# Substitutions in a nanobody directed at a bacterial YqcC-like protein

The target is a bacterial YqcC-like domain-containing protein.

Target sequence: MTAENIHQEIREHLLQLEAELQVQKLWSAVAPDPKALESTTPFMYDTLKLHEWLQWVFIPRLRAVIDAKGSLPHQSHVYPLADHEWQQRTDFDKQQLLRLLNRIDATLNGCEMTPASTPDTKH

Starting nanobody, numbered sequentially along the chain: EVQLVESGGGLVQPGGSLRLSCAASGFTFSSYAMSWVRQAPGKGLEWIGVIFPGGRAFYNPSLKSLVTISRDNSKNTLYLQMNSLRAEDTATYYCARVKYDKELILPTDPDIWGQGTTVTVSS

Computed backbone of the complex, before any changes:
Amino acid sequence: MTAENIHQEIREHLLQLEAELQVQKLWSAVAPDPKALESTTPFMYDTLKLHEWLQWVFIPRLRAVIDAKGSLPHQSHVYPLADHEWQQRTDFDKQQLLRLLNRIDATLNGCEMTPASTPDTKH
Amino acid sequence: EVQLVESGGGLVQPGGSLRLSCAASGFTFSSYAMSWVRQAPGKGLEWIGVIFPGGRAFYNPSLKSLVTISRDNSKNTLYLQMNSLRAEDTATYYCARVKYDKELILPTDPDIWGQGTTVTVSS
């Protein structure tokens, strides 16, 4: 089952992403201001740092979709965003985080390709 | 009525440059993320990149060095600058308004597409 396999793959990537955010000390016990979480700007980039969005929005909401056996988004561009946002950061080792985000993007971007074409991504 | 109209396509020599335009109407352009997507003859859709309302842009990593996306919110116009064009860049180029997933706070598949403009790179 292609959808079931993609759900399991994303679940494993999210677990690894959470673990790596913890290793890099980007995981906080203190939630953002609830008002910041009401942003409707893509990635909430107007109110949250990228690692805050990953911890408090991306991971828990994507897990909720998977747990409900719902439809995942067809396009995800979190890796380009992280590559740009973290390019000047020297206070943590970003390489494994970037690899995990690239894997998540590749998995999501491949799940809705047409049956008449190869579901190949070039990213 | 929501419309996107691309222009600026045509025949260009290999190594040349071209700027495509996309005129938007019928919606609040400055509030939406916008995307460029291309389709080579007989191939599937290839995402080029996305630009957010504030002008921050993110690209397909394989195309990042060849393209620049910009927008002029005062003119409701989206642009794609392409440089060092190759025969494999021959395609129909579409601008698209990015559909927004309110639950995940992610841009998703485009909800409105332009008609496309054709670029032919030929020696």

All structures and binding effects described here are computed; none is measured.

## 1. F58G/I105G

Binder Phe58, in CDR2, rests on target Leu81 and His84, while Ile105, in CDR3, meets target Pro42 and Met44 and shares a backbone hydrogen bond with Phe43. The double mutant is predicted to bind more loosely than the starting design, which remains the incumbent. No reliable pose emerges. Lost packing and added flexibility could both contribute.

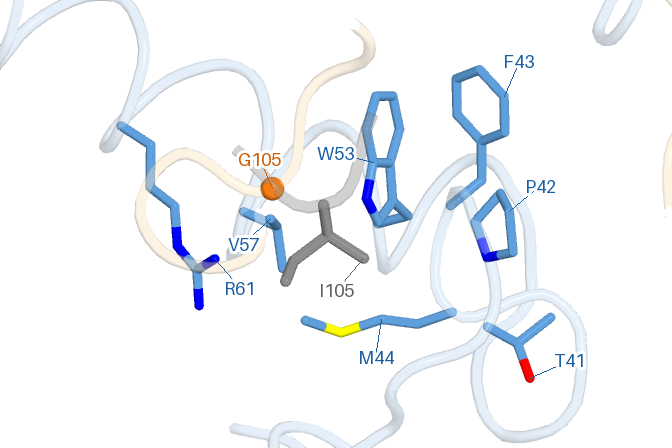
I105G near target Pro42, Phe43 and Met44, with the old side chain gray, the new residue orange and the target blue. Dashes in these pictures mark polar contacts in a single prediction; the description keeps to bonds found in a majority of the models.

## 2. Y59N

Tyr59 in CDR2 only grazes target Pro80. Predicted binding of this mutant parallels that of the incumbent, which stays. The pose shifts, but Asn59 is just as peripheral, suggesting that the ring contributes little.

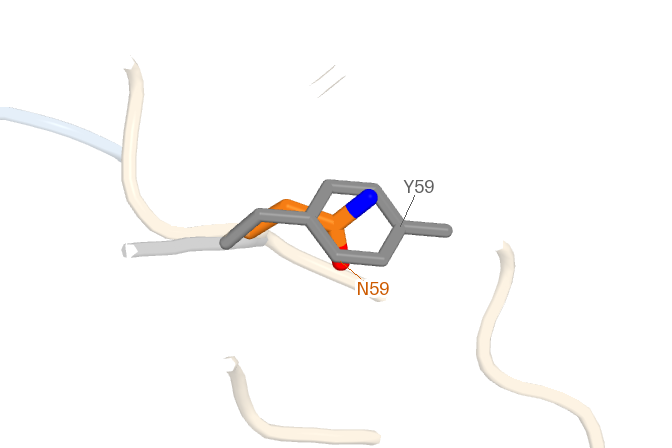
Y59N, with no target residue close enough to draw.

## 3. F58I/L104T

Binder Phe58 covers target Leu81 and His84, and Leu104 in CDR3 lies against target Arg61, Leu62 and Pro73. The computed consequence is roughly preserved binding, and the incumbent stands.

Ile58 keeps both partners and adds Pro80, while Thr104 trades its packing for a backbone hydrogen bond to Arg61. In the framework, Pro61 leaves target Tyr79, and Lys64 loses its salt bridge to target Asp83. Gains and losses may cancel.

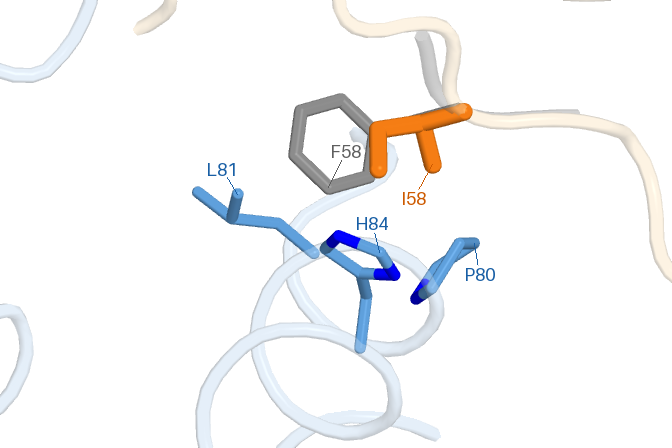
F58I beside target Pro80, Leu81 and His84.

## 4. F58Y

This substitution adds a hydroxyl to the binder ring lying on target Leu81 and His84. Its predicted effect on binding is favorable, and the mutant becomes the incumbent.

Tyr58 retains only Leu81, while framework Tyr94 and Trp113 pick up Pro119 near the target's C-terminus. The hydroxyl has no evident partner in this model, so the local contacts do not explain the gain.

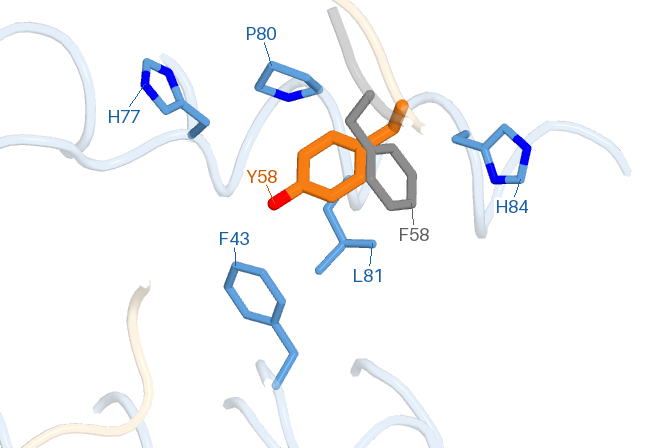
F58Y among target Phe43, Pro80, Leu81 and His84.

## 5. E103V/I105G

In the incumbent's CDR3, Glu103 brushes target Arg61, and Ile105 sits against target Met44, Val57 and Arg61. As a result of the pair, predicted affinity increases, and both substitutions are carried forward.

The Val103 backbone hydrogen-bonds to Arg61, and the Gly105 backbone to target Trp53 and the Phe43 main chain. Binder Tyr100 and Asp109 gain bonds to the backbones of target Thr41 and His74, respectively. The loop may seat more closely, though neither substitution can be credited alone. Glycine at 105 is evidently tolerable here, which casts suspicion on F58G in the first mutant.

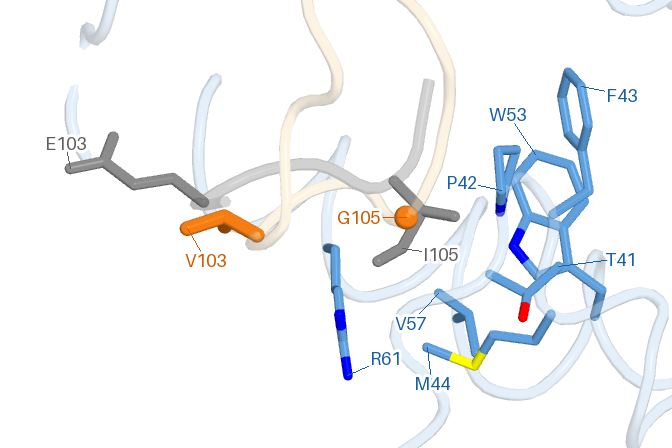
E103V/I105G near target Phe43, Met44, Trp53 and Arg61.

## 6. R56I

Arg56 in CDR2 leans on target Tyr45 and forms a salt bridge with Glu85. Introduced into this binder, R56I is a large predicted setback for binding and is dropped. The complex cannot be modelled with confidence, plausibly because isoleucine has neither the charge nor the reach to engage Glu85.

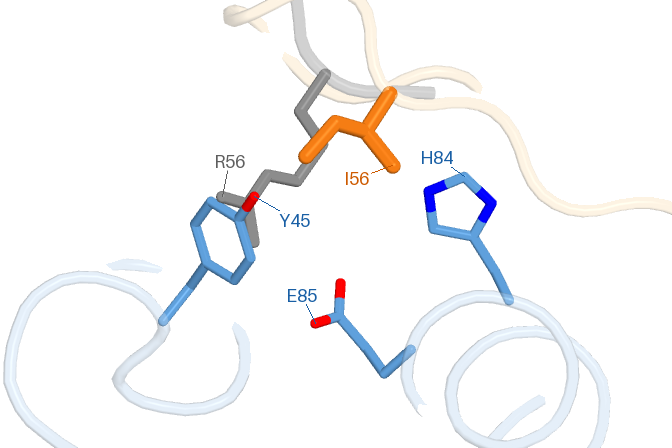
R56I beside target Tyr45, His84 and Glu85.

## 7. D109G

Asp109 in CDR3 rests against target His74, hydrogen-bonding to it and to the backbones of His74 and Gln75. The mutant is expected to bind far more loosely, so the incumbent stays. No dependable pose is found. Removing the carboxylate probably releases a polar anchor for the loop.

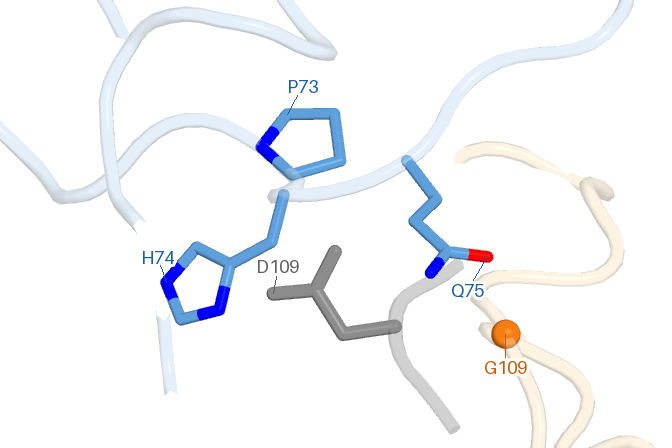
D109G beside target Pro73, His74 and Gln75.

## 8. R56K/L104I

Binder Arg56 engages target Tyr45 and Glu85, while Leu104 fits against target Arg61, Leu62 and Pro73. In predicted binding, this mutant greatly underperforms the incumbent and is discarded.

Conservative as both substitutions look, the binder's placement becomes uncertain. Lysine lacks arginine's flat, multidentate guanidinium, and isoleucine branches closer to the backbone than leucine. Either difference could spoil the fit.

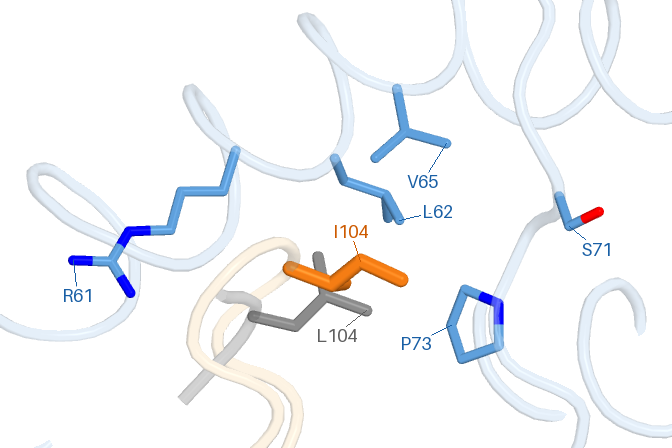
L104I among target Arg61, Leu62, Val65 and Pro73.

## 9. G105E

Binder Gly105 uses its backbone to bond with target Phe43 and Trp53. The modelled consequence of glutamate here is essentially unchanged binding, and glycine is kept.

Glu105 instead lies against target Met44 and Arg61, forming a salt bridge with the latter, while binder Tyr100 loses contacts with target Thr40 and Thr41. The new charge pair seems only to repay what is lost.

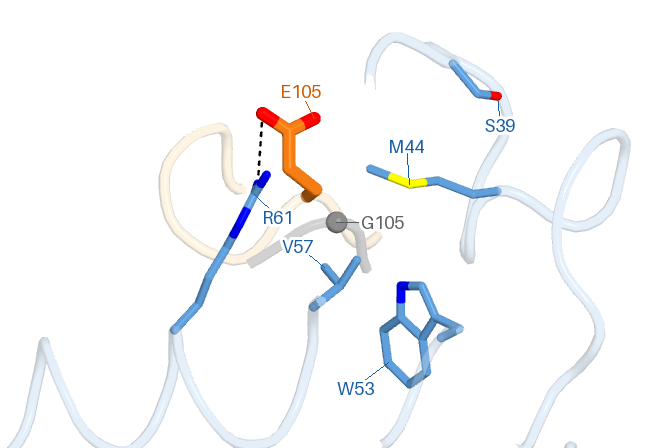
G105E near target Met44, Trp53 and Arg61.

## 10. P110Y

Pro110, late in CDR3, touches target Gln75. The computed effect on binding is unfavorable, and proline stays.

Tyr110 keeps Gln75, reaches target Met113 and hydrogen-bonds to His77, and further contacts appear elsewhere. However, binder Tyr100 lets go of target Thr41, and binder Lys102 loses a backbone bond to target Arg61. Proline may shape the loop in a way that extra contacts cannot replace.

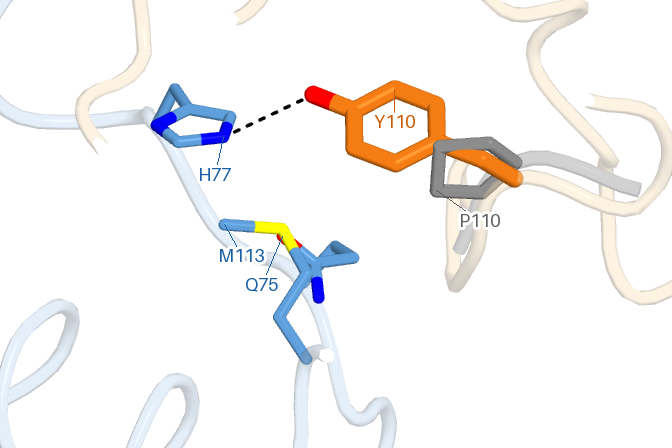
P110Y beside target Gln75, His77 and Met113.

## 11. A57Y/D109S

Ala57 in CDR2 scarcely reaches target His84, whereas binder Asp109 bonds to target His74 and Gln75. With both replaced, predicted affinity falls sharply, and the incumbent is retained. There is no trustworthy pose to inspect. Given D109G, losing the aspartate could suffice, although a bulky Tyr57 may also interfere.

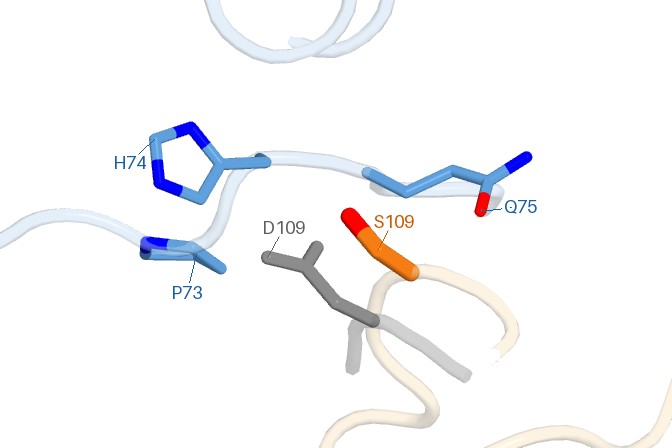
D109S beside target Pro73, His74 and Gln75.

## 12. F52L

Phe52 in CDR2 sits on the target loop bearing Pro42, Phe43 and Tyr45. Introduced here, leucine is a large predicted improvement for binding and gives the new incumbent.

Leu52 keeps all three partners. Binder Tyr58 gains packing against target Phe43 and Pro80 while giving up a hydrogen bond to Glu85, and binder Tyr100 moves its hydrogen bond from the backbone of target Thr41 to that of Thr40. The smaller hydrophobe may let its neighbors settle around Phe43.

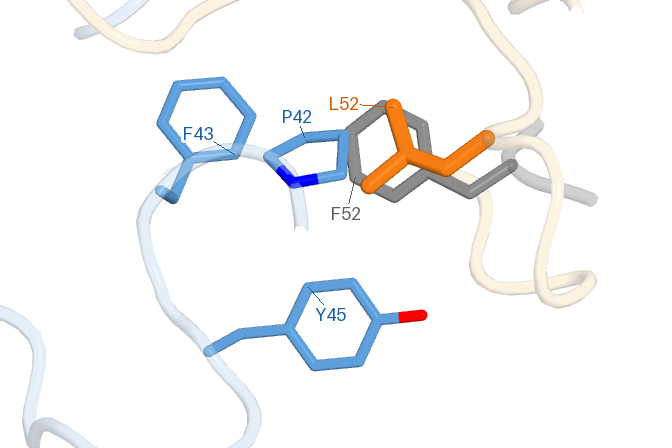
F52L against target Pro42, Phe43 and Tyr45.

## 13. G54L/D109A

Gly54 in CDR2 skims target Tyr45, and binder Asp109 both packs and bonds with target His74 and Gln75. The mutant is predicted to bind much more loosely than the incumbent and is set aside. Its pose is unresolved. Loss of the aspartate is again the likely cause, though crowding by Leu54 cannot be excluded.

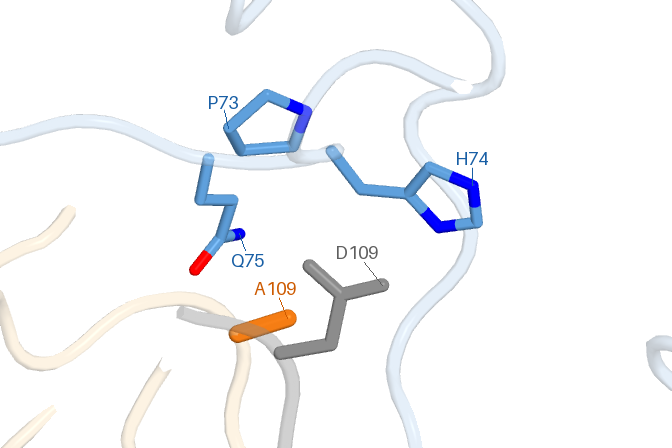
D109A beside target Pro73, His74 and Gln75.

## 14. L52R/Y58F

Binder Leu52 contacts target Pro42, Phe43 and Tyr45, while Tyr58 spans target Phe43, Pro80, Leu81 and His84. The mutant's computed binding falls far below that of the incumbent, which stays.

No convincing pose results. A charge on this largely nonpolar patch is probably costly, but Y58F also reverses an earlier gain, and the two effects cannot be separated.

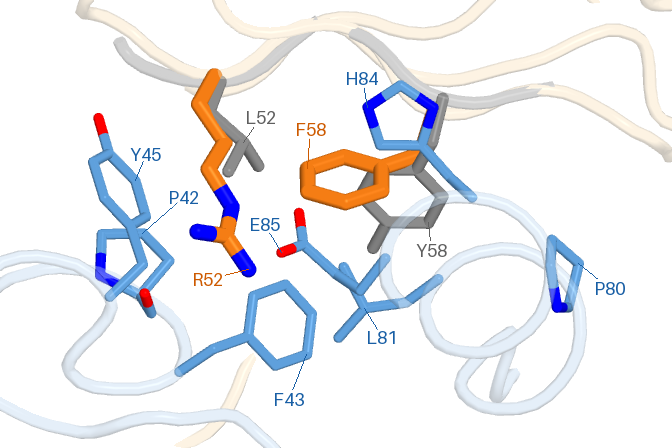
L52R/Y58F laid onto the incumbent's pose, near target Pro42, Phe43, Tyr45, Leu81 and His84.

## 15. R56S

Binder Arg56 still lies on target Tyr45 and pairs with Glu85. The predicted effect of serine on binding is strongly unfavorable, so arginine remains.

Ser56 makes no persistent target contact, binder Tyr58 loses target Phe43, and framework Pro61 loses target Asp83. As with isoleucine, the missing reach and charge offer a likely explanation.

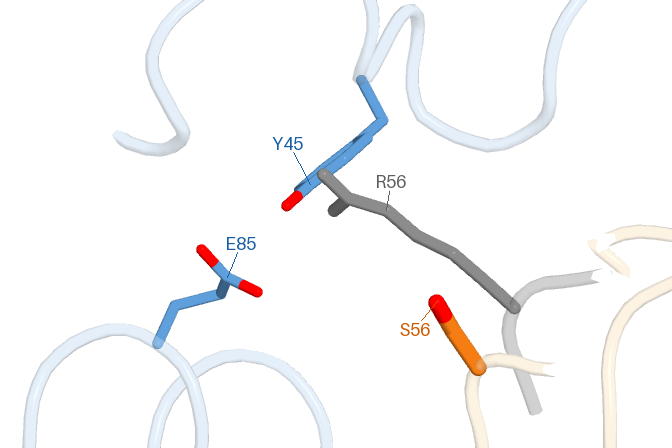
R56S beside target Tyr45 and Glu85.

## The resulting design and what the target favors

The best design is mutant 12, carrying F52L/F58Y/E103V/I105G. It has a confidently modelled interface and is predicted to bind far better than the start.

Final sequence: EVQLVESGGGLVQPGGSLRLSCAASGFTFSSYAMSWVRQAPGKGLEWIGVILPGGRAYYNPSLKSLVTISRDNSKNTLYLQMNSLRAEDTATYYCARVKYDKVLGLPTDPDIWGQGTTVTVSS

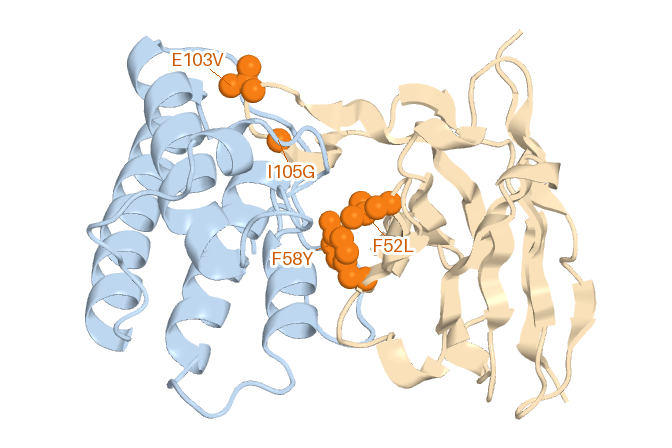
The final complex, with the target pale blue, the binder pale orange and the side chains that differ from the start as orange spheres.

The predictions favor two charged anchors on the binder: arginine at 56 for target Glu85 and Tyr45, and aspartate at 109 for target His74 and Gln75. Around target Phe43, they prefer leucine at binder position 52 and tyrosine at 58, each over phenylalanine.

In CDR3, they favor Val103 together with Gly105, whose backbones bond to target Arg61 and Phe43, although glutamate is tolerated at 105. Binder Tyr100, Leu104, Leu106 and Pro107 supply nonpolar packing, and framework Trp47, Pro61 and Lys64 extend the interface across target His77, Tyr79, Pro80 and Asp83. None of these seven is tested alone.

The predictions argue against replacing either anchor or exchanging Pro110 for tyrosine. Less certainly, since the evidence comes from paired substitutions, they also disfavor arginine at binder position 52 and glycine at 58.